Scientist: A phenylalanine on a loop stands out at this site on the target, a DUF503 domain-containing protein from Thermotogota.

The target sequence is MNKPVCCKYEVTLRVDGLFSLKSKRSLVGRLKTVLGTRWKVCVCESHRQDDLKYIGLTIAYLASTRNQAEDILHRLGVALEEESNGIIESSELSTC

The starting minibinder, 84 residues long, is SVRAALLRQLAEEAKTLSAEELLRLMDVKYAEAMEIKERASGEEAEEEVEFYAEQDNVLIKEVREARRRAAASGGSSGRFRIRR

Predicted complex (target, then binder):
């Protein structure tokens, strides 16, 4: 009875050096492209849209097992920090 | 150069700070850079903001190191939360 795990990963990235909405839109667009193409996850900007110091994302994905869900979570975290040159301030994984 | 020496001094001082203290320091420096960008223009203002970016890169690295040390010691610093 291996059921797929439906995962919702909410993350708040701290990013610095953004002084305009244009620069933030560009970074968010790049993050969404990388996540959607290389990671095959669904992503949207879900919070902190008007805050130049933070990017709030919600990411959805499926995993075969809980162990795989957590492995994907950790790998996504590393990728987000590397691609944004930022720091995960907070995150939350919800499963169903 | 003077900026290089300041960056090295910042890195040394940052190693003594917790991740939380570093994040607060990053907020202070961002606010200072934002003031420069709002009140000034031209090459000198852009150079000051670029120096801020160099300082910020130093601090980001030190936050990651501080979190790594806390995780190695078994601390429950809340980078992740799992809810079921």
């Amino acid at each position: 009875m291996n059921k797929p795990v439906c995962c919702k990963y909410e993350v708040t990235l701290r990013v610095d050096g953004l002084f305009s909405l244009k620069s933030k839109r560009s970074l968010v667009g790049r993050l969404k492209t990388v996540l959607g193409t290389r990671w095959k996850v669904c992503v949207c900007e879900s919070h902190r849209q008007d805050d130049l110091k933070y990017i709030g994302l919600t990411i959805a994905y499926l995993a075969s097992t809980r162990n795989q869900a957590e492995d994907i979570l950790h790998r996504l975290g590393v990728a987000l920090e590397e691609e944004s040159n930022g720091i995960i301030e907070s995150s939350e994984l919800s499963t169903c | 150069s003077v900026r290089a020496a300041l960056l090295r001094q910042l890195a040394e001082e940052a190693k003594t700070l917790s991740a939380e203290e570093l994040l607060r320091l990053m907020d202070v420096k961002y606010a200072e850079a934002m003031e420069i960008k709002e009140r000034a223009s031209g090459e000198e203002a852009e150079e000051e903001v670029e120096f801020y970016a160099e300082q910020d890169n130093v601090l980001i690295k030190e936050v990651r190191e501080a979190r790594r040390r806390a995780a190695a010691s078994g601390g429950s610093s809340g980078r992740f939360r799992i809810r079921r």

How do they meet?

Colleague: The structures and outcomes here are all computed predictions, not measurements. That residue, target Phe19, is surrounded by side chains from the binder's second and third helices, which also cover target Ile87. A strand near the binder's C-terminus pairs with the target's backbone at Ser91, Leu93 and Thr95.

Scientist: What happens when the binder takes tyrosine 52 to leucine, arginine 64 to glutamine and arginine 81 to tyrosine?

Colleague: On the third helix, Tyr52 touches target Phe19 and hydrogen-bonds to the Gly17 backbone, while Arg64 forms a salt bridge with target Glu81. Arg81 belongs to the paired strand. The variant is predicted to be deleterious relative to the parent, meaning the best design so far. Leu52 has no stable contact, Gln64 loses the salt bridge and Tyr81 loses its strand pairing, so any could be responsible.

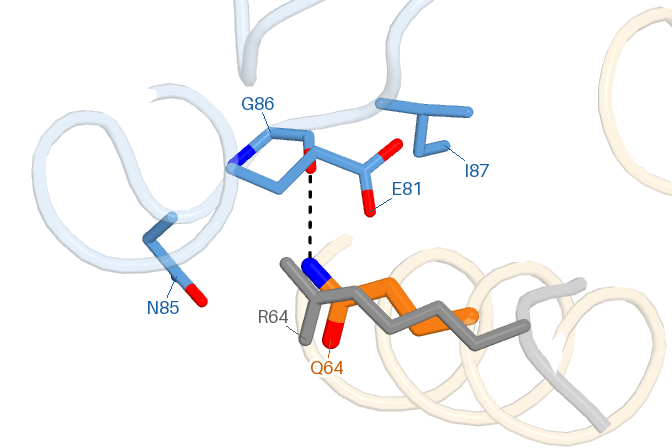
Arginine 64 to glutamine, with the old side chain gray, the new one orange, and target Glu81, Asn85, Gly86 and Ile87 blue. Dashes in these pictures mark polar contacts in a single prediction; only those that persist from model to model count as bonds in the text.

Scientist: And arginine 64 to isoleucine with arginine 83 to glycine?

Colleague: Besides its salt bridge, Arg64 bonds to the target backbone at Glu81 and Gly86. Arg83 pairs with the target strand and forms a salt bridge to its Glu92. This is predicted to be strongly deleterious, and the binder cannot be placed reliably. Glycine's flexibility may loosen the strand.

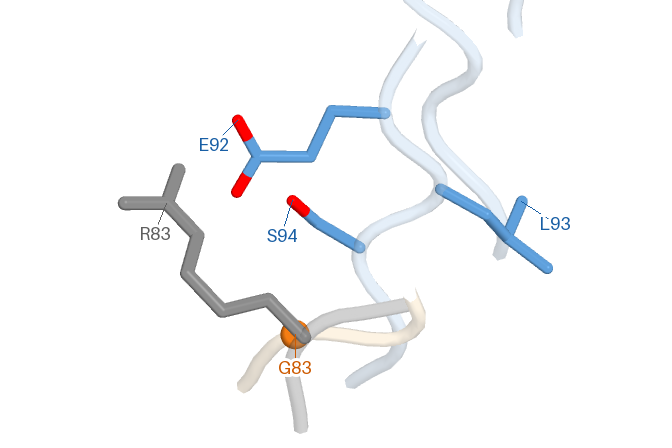
Arginine 83 to glycine, beside target Glu92, Leu93 and Ser94.

Scientist: What about aspartate 27 to tryptophan and valine 63 to leucine?

Colleague: Asp27, on the second helix, forms salt bridges with target Arg14 and Lys53, and Val63 rests against target Ile87. The prediction is strongly deleterious, with no dependable binding arrangement. Putting a bulky ring in place of an acid between two positive charges is a plausible cause.

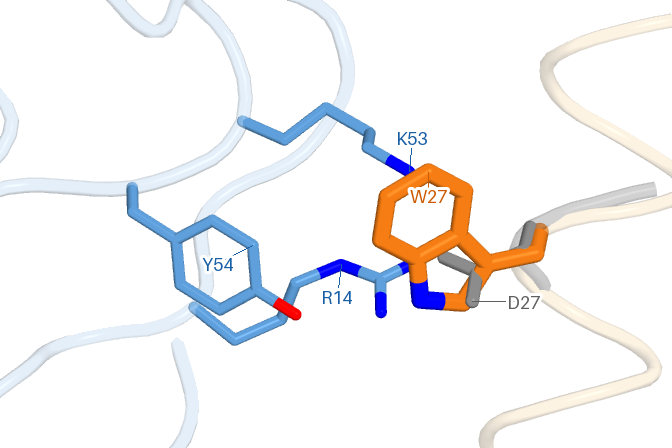
Aspartate 27 to tryptophan, laid onto the parent's pose, with target Arg14, Lys53 and Tyr54.

Scientist: How do isoleucine 60 to valine and arginine 84 to glutamine fare?

Colleague: Ile60, on the third helix, contacts target Ile87, while the terminal Arg84 grazes target Thr95. The pair is predicted to be strongly beneficial and becomes the parent. Val60 keeps the same partner and Gln84 remains peripheral, so their contacts explain little. Elsewhere, binder Leu23 gains a backbone hydrogen bond to target Arg14 and binder Tyr30 reaches target Asp16, suggesting that the helices settle differently.

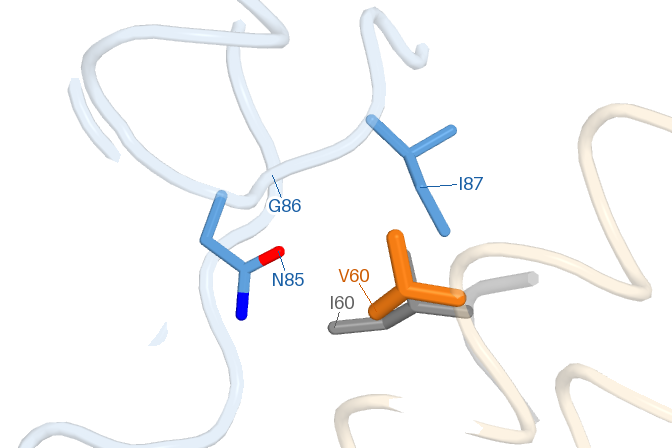
Isoleucine 60 to valine, near target Asn85, Gly86 and Ile87.

Scientist: From there, what about tyrosine 30 to glycine, lysine 37 to tyrosine and arginine 67 to isoleucine?

Colleague: Tyr30 lies against target Asp16, Phe19 and Lys53 and bonds to the Leu18 backbone. Lys37 also touches target Phe19, and Arg67 engages target Glu81 and the Ile88 backbone. Together the mutations are predicted to be deleterious. Tyr37 still meets the phenylalanine, but Gly30 and Ile67 make little contact, probably costing both packing and hydrogen bonds.

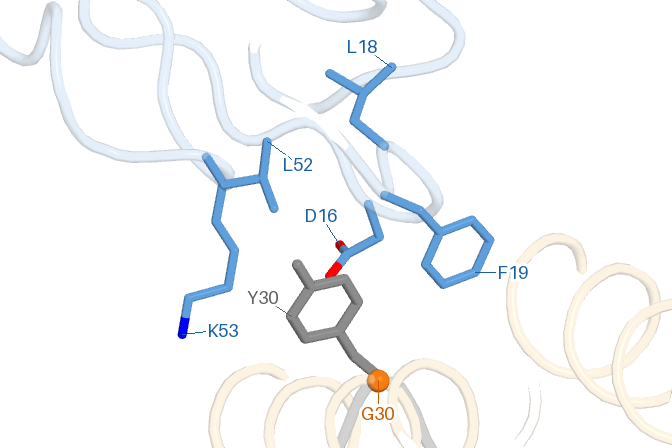
Tyrosine 30 to glycine, facing target Asp16, Leu18, Phe19 and Lys53.

Scientist: Suppose it is tyrosine 30 to tryptophan, with methionine 26 to serine?

Colleague: Met26 covers target Asp16 and Ile87, a helical turn from where Tyr30 meets the target loop. That combination is predicted to be strongly deleterious. No convincing complex emerges; tryptophan may crowd the loop, or serine may leave a gap.

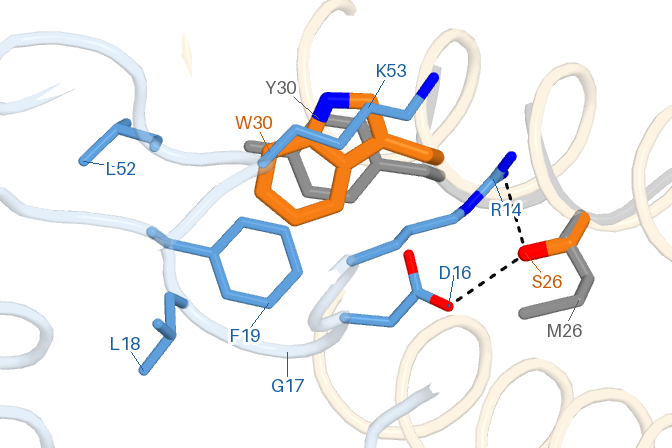
Tyrosine 30 to tryptophan and methionine 26 to serine, with target Arg14, Asp16, Phe19 and Lys53.

Scientist: What comes of arginine 64 to methionine and arginine 83 to threonine?

Colleague: These arginines pair with target Glu81 and Glu92, respectively, and replacing both is predicted to be strongly deleterious. Met64 still touches the first glutamate, while Thr83 hydrogen-bonds to the second and preserves the strand pairing. Both salt bridges disappear, which probably matters, though their separate costs are unknown.

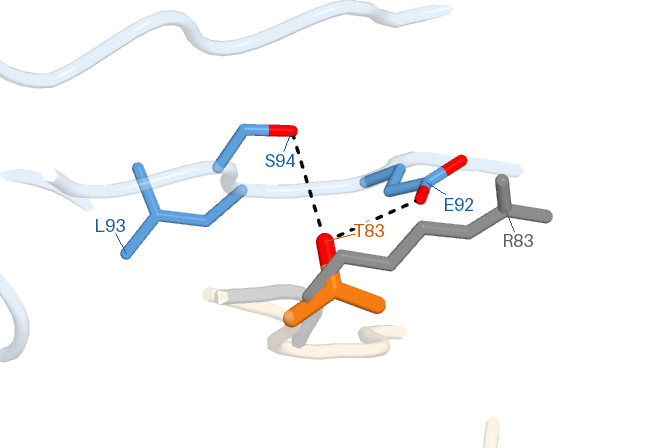
Arginine 83 to threonine, alongside target Glu92, Leu93 and Ser94.

Scientist: And leucine 23 to glutamine with arginine 67 to isoleucine?

Colleague: Leu23 leans on target Arg14, and Arg67 reaches target Glu81 and Ile88. The predicted effect is deleterious. Gln23 keeps the backbone hydrogen bond but loses the packing, and Ile67 only brushes target Ile87. Isoleucine's side chain cannot donate a hydrogen bond, which may account for part of the loss.

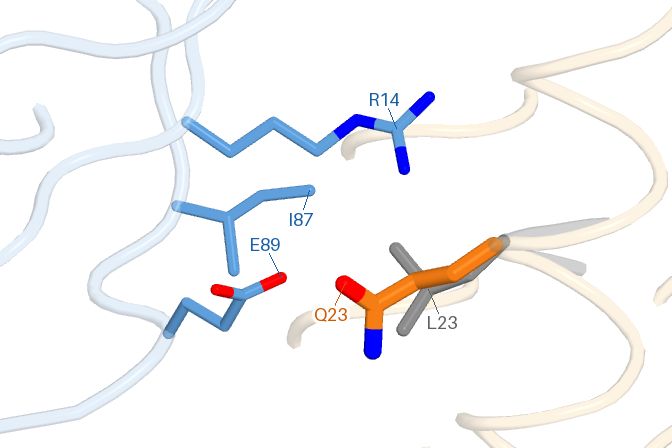
Leucine 23 to glutamine, near target Arg14, Ile87 and Glu89.

Scientist: What of tyrosine 30 to glutamine, aspartate 56 to isoleucine and arginine 79 to lysine?

Colleague: Tyr30 bonds to target Leu18, Asp56 sits near the similarly charged target Asp16, and Arg79 pairs with target Ser91. This variant is predicted to be beneficial, and all three mutations carry forward. Gln30 bonds to the target backbone at both Gly17 and Leu18 while still touching Phe19. Ile56 fits against target Asp16 and Gly17, and Lys79 adds contact with target Ser90. Relief of charge repulsion and better hydrogen bonding are likely contributors, though neither is isolated.

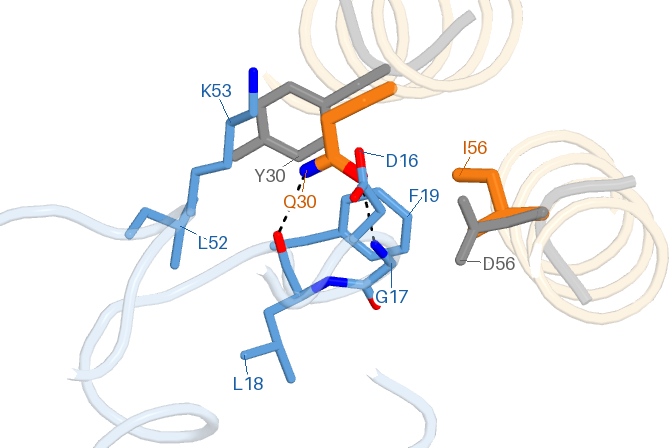
Tyrosine 30 to glutamine and aspartate 56 to isoleucine, around target Asp16, Gly17, Leu18 and Phe19.

Scientist: What happens with leucine 23 to aspartate, isoleucine 56 to tyrosine and glutamine 84 to glutamate?

Colleague: Leu23 rests on target Arg14, Ile56 lies over target Asp16 and Gly17, and Gln84 just reaches target Arg66 and Thr95. The set is predicted to be strongly deleterious, leaving the binder's position uncertain. With no contacts to go on, the cause is unclear, but tyrosine may be too large to fit against the loop, and aspartate lacks leucine's nonpolar surface.

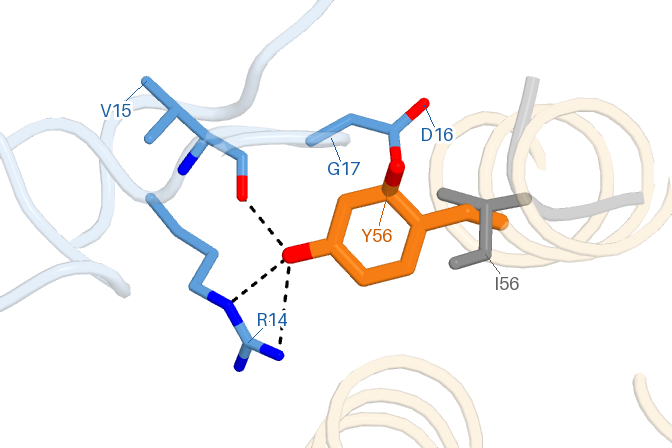
Isoleucine 56 to tyrosine, with target Arg14, Val15, Asp16 and Gly17.

Scientist: Then glutamine 30 to asparagine, lysine 79 to arginine and phenylalanine 80 to arginine?

Colleague: Gln30 holds the target loop, Lys79 touches target Ser90, and Phe80 nestles among target Leu73, Ser91 and Leu93. Here the prediction is deleterious. Asn30 misses the bond to target Leu18, presumably because it is shorter. Arg80 makes only glancing contacts, as might be expected of a charge facing leucines.

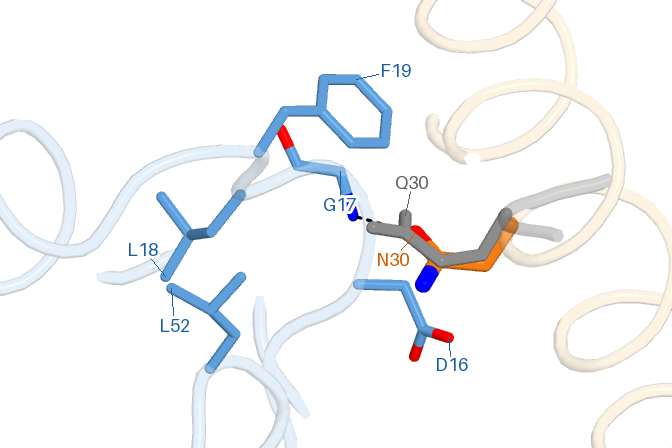
Glutamine 30 to asparagine, beside target Asp16, Gly17, Leu18 and Phe19.

Scientist: How about isoleucine 56 to alanine and glutamine 84 to alanine?

Colleague: Ile56 covers target Asp16 and Gly17, whereas Gln84 only skims target Arg66 and Thr95. Trimming both is predicted to be strongly deleterious. Ala56 hardly reaches the loop, and hydrogen bonds to target Arg14 and Leu18 vanish elsewhere. The isoleucine's bulk may support those neighboring contacts.

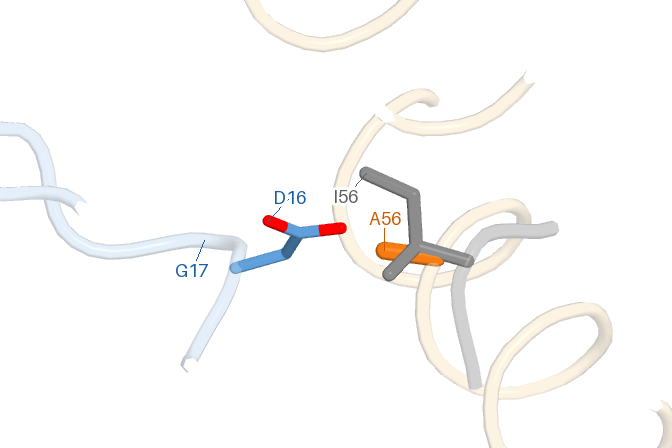
Isoleucine 56 to alanine, opposite target Asp16 and Gly17.

Scientist: What follows from aspartate 27 to glutamate and glutamine 84 to methionine?

Colleague: Asp27 bridges target Arg14 and Lys53, with Gln84 at the fringe of the interface. The variant is predicted to be deleterious. Met84 stays marginal, and Glu27 retains only the bridge to target Lys53, suggesting that length matters as well as charge.

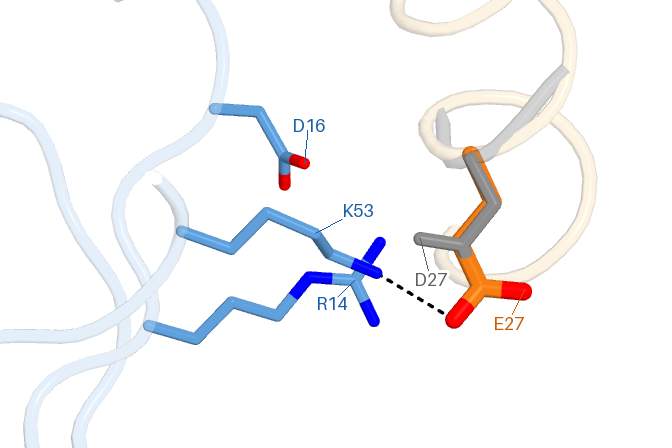
Aspartate 27 to glutamate, with target Arg14, Asp16 and Lys53.

Scientist: And glutamine 55 to lysine, valine 60 to threonine and lysine 79 to arginine?

Colleague: Gln55 has no lasting target contact, Val60 touches target Ile87, and Lys79 lies along target Ser90 and Ser91. These are predicted to be neutral, so the parent stays. Lys55 remains unengaged, Thr60 meets target Gly86 and Ile87, and Arg79 keeps the strand contacts. Similar shape at 60 and the same charge at 79 probably explain the tolerance.

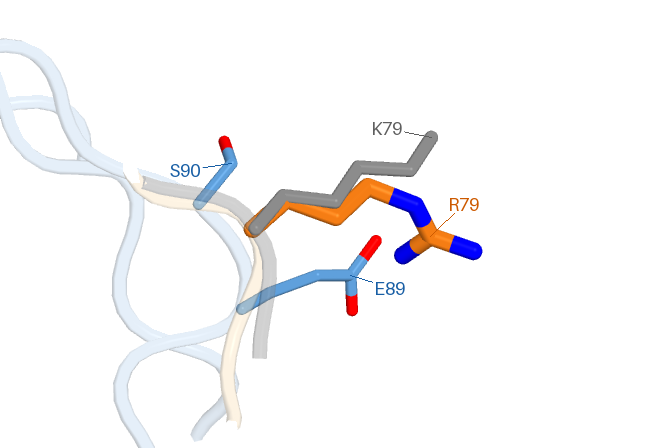
Lysine 79 to arginine, beside target Glu89 and Ser90.

Scientist: What about aspartate 27 to serine with arginine 67 to methionine?

Colleague: Asp27 has its salt bridges, and Arg67 bonds to the backbone of target Ile88. Replacing them is predicted to be strongly deleterious. Ser27 still hydrogen-bonds to target Arg14 and Lys53, but a hydroxyl is probably a poor substitute for a charge. Met67 trades the backbone bond for contact with target Ile87.

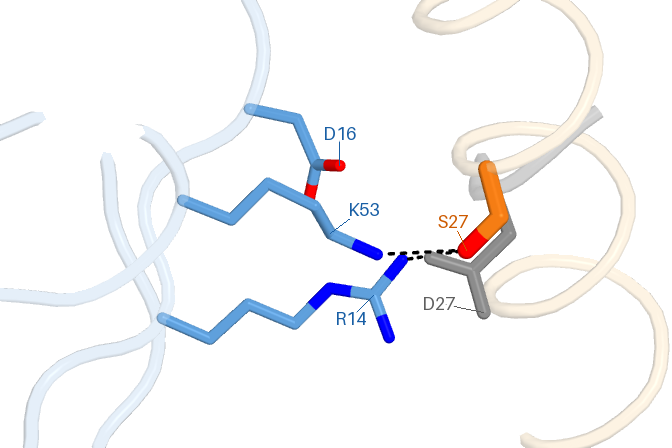
Aspartate 27 to serine, near target Arg14, Asp16 and Lys53.

Scientist: And aspartate 27 to alanine with isoleucine 82 to leucine?

Colleague: Asp27 sits between the same positive charges, and Ile82 lightly touches target Leu93. Again the prediction is strongly deleterious. Leu82 makes fuller contact there, but apparently cannot offset the salt bridges that Ala27 gives up.

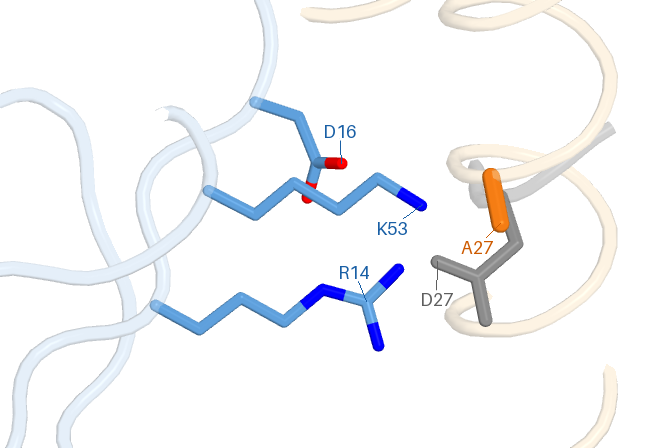
Aspartate 27 to alanine, facing target Arg14, Asp16 and Lys53.

Scientist: How do asparagine 57 to serine and arginine 64 to tryptophan fare?

Colleague: Asn57 hydrogen-bonds to target Asn85, and Arg64 engages target Glu81 and Gly86. The pair is predicted to be beneficial and is kept. Ser57 preserves its bond, while Trp64 spreads over target Glu81, Glu82 and Asn85 and still bonds to the Gly86 backbone. A broad ring with a hydrogen-bond donor may more than repay the lost salt bridge, although the serine could contribute.

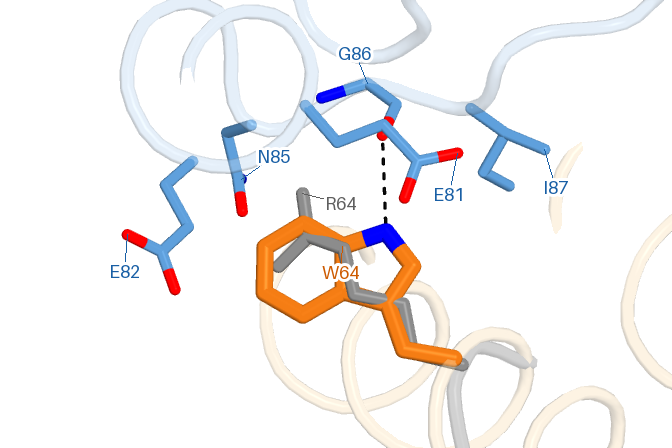
Arginine 64 to tryptophan, with target Glu81, Glu82, Asn85, Gly86 and Ile87.

Scientist: Which design comes out best overall?

Colleague: That one, which is predicted to bind far better than the start. It carries Gln30, Ile56, Ser57, Val60, Trp64, Lys79 and Gln84.

Its sequence is SVRAALLRQLAEEAKTLSAEELLRLMDVKQAEAMEIKERASGEEAEEEVEFYAEQISVLVKEVWEARRRAAASGGSSGKFRIRQ

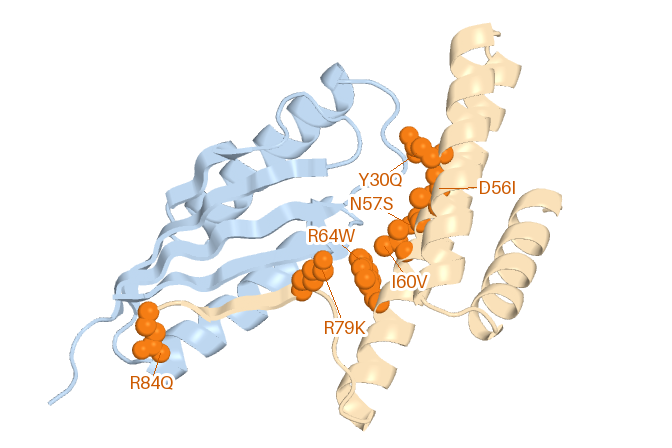
The final complex, with the target pale blue, the binder pale orange and side chains that differ from the start as orange spheres.

Scientist: So what does this target want from a binder?

Colleague: The predictions favor enclosing target Phe19 while binder Gln30 hydrogen-bonds to the neighboring backbone and a medium-sized hydrophobic residue at 56 covers target Asp16. They favor a short acid at binder position 27 between target Arg14 and Lys53, with Leu23 alongside. Around target Asn85 and Ile87, they prefer a compact branched residue at binder position 60, a broad ring that donates a hydrogen bond at 64, and arginine at 67. The binder's strand does best with its pairing intact, lysine or arginine at 79, Phe80 against the target's leucines and Arg83 opposite target Glu92.

Because the mutations come in groups, each preference is an inference. With that caution, the predictions argue against replacing Asp27, putting polar residues at 23, using tiny or oversized side chains at 30 or 56, and stripping the strand of Phe80 or Arg83.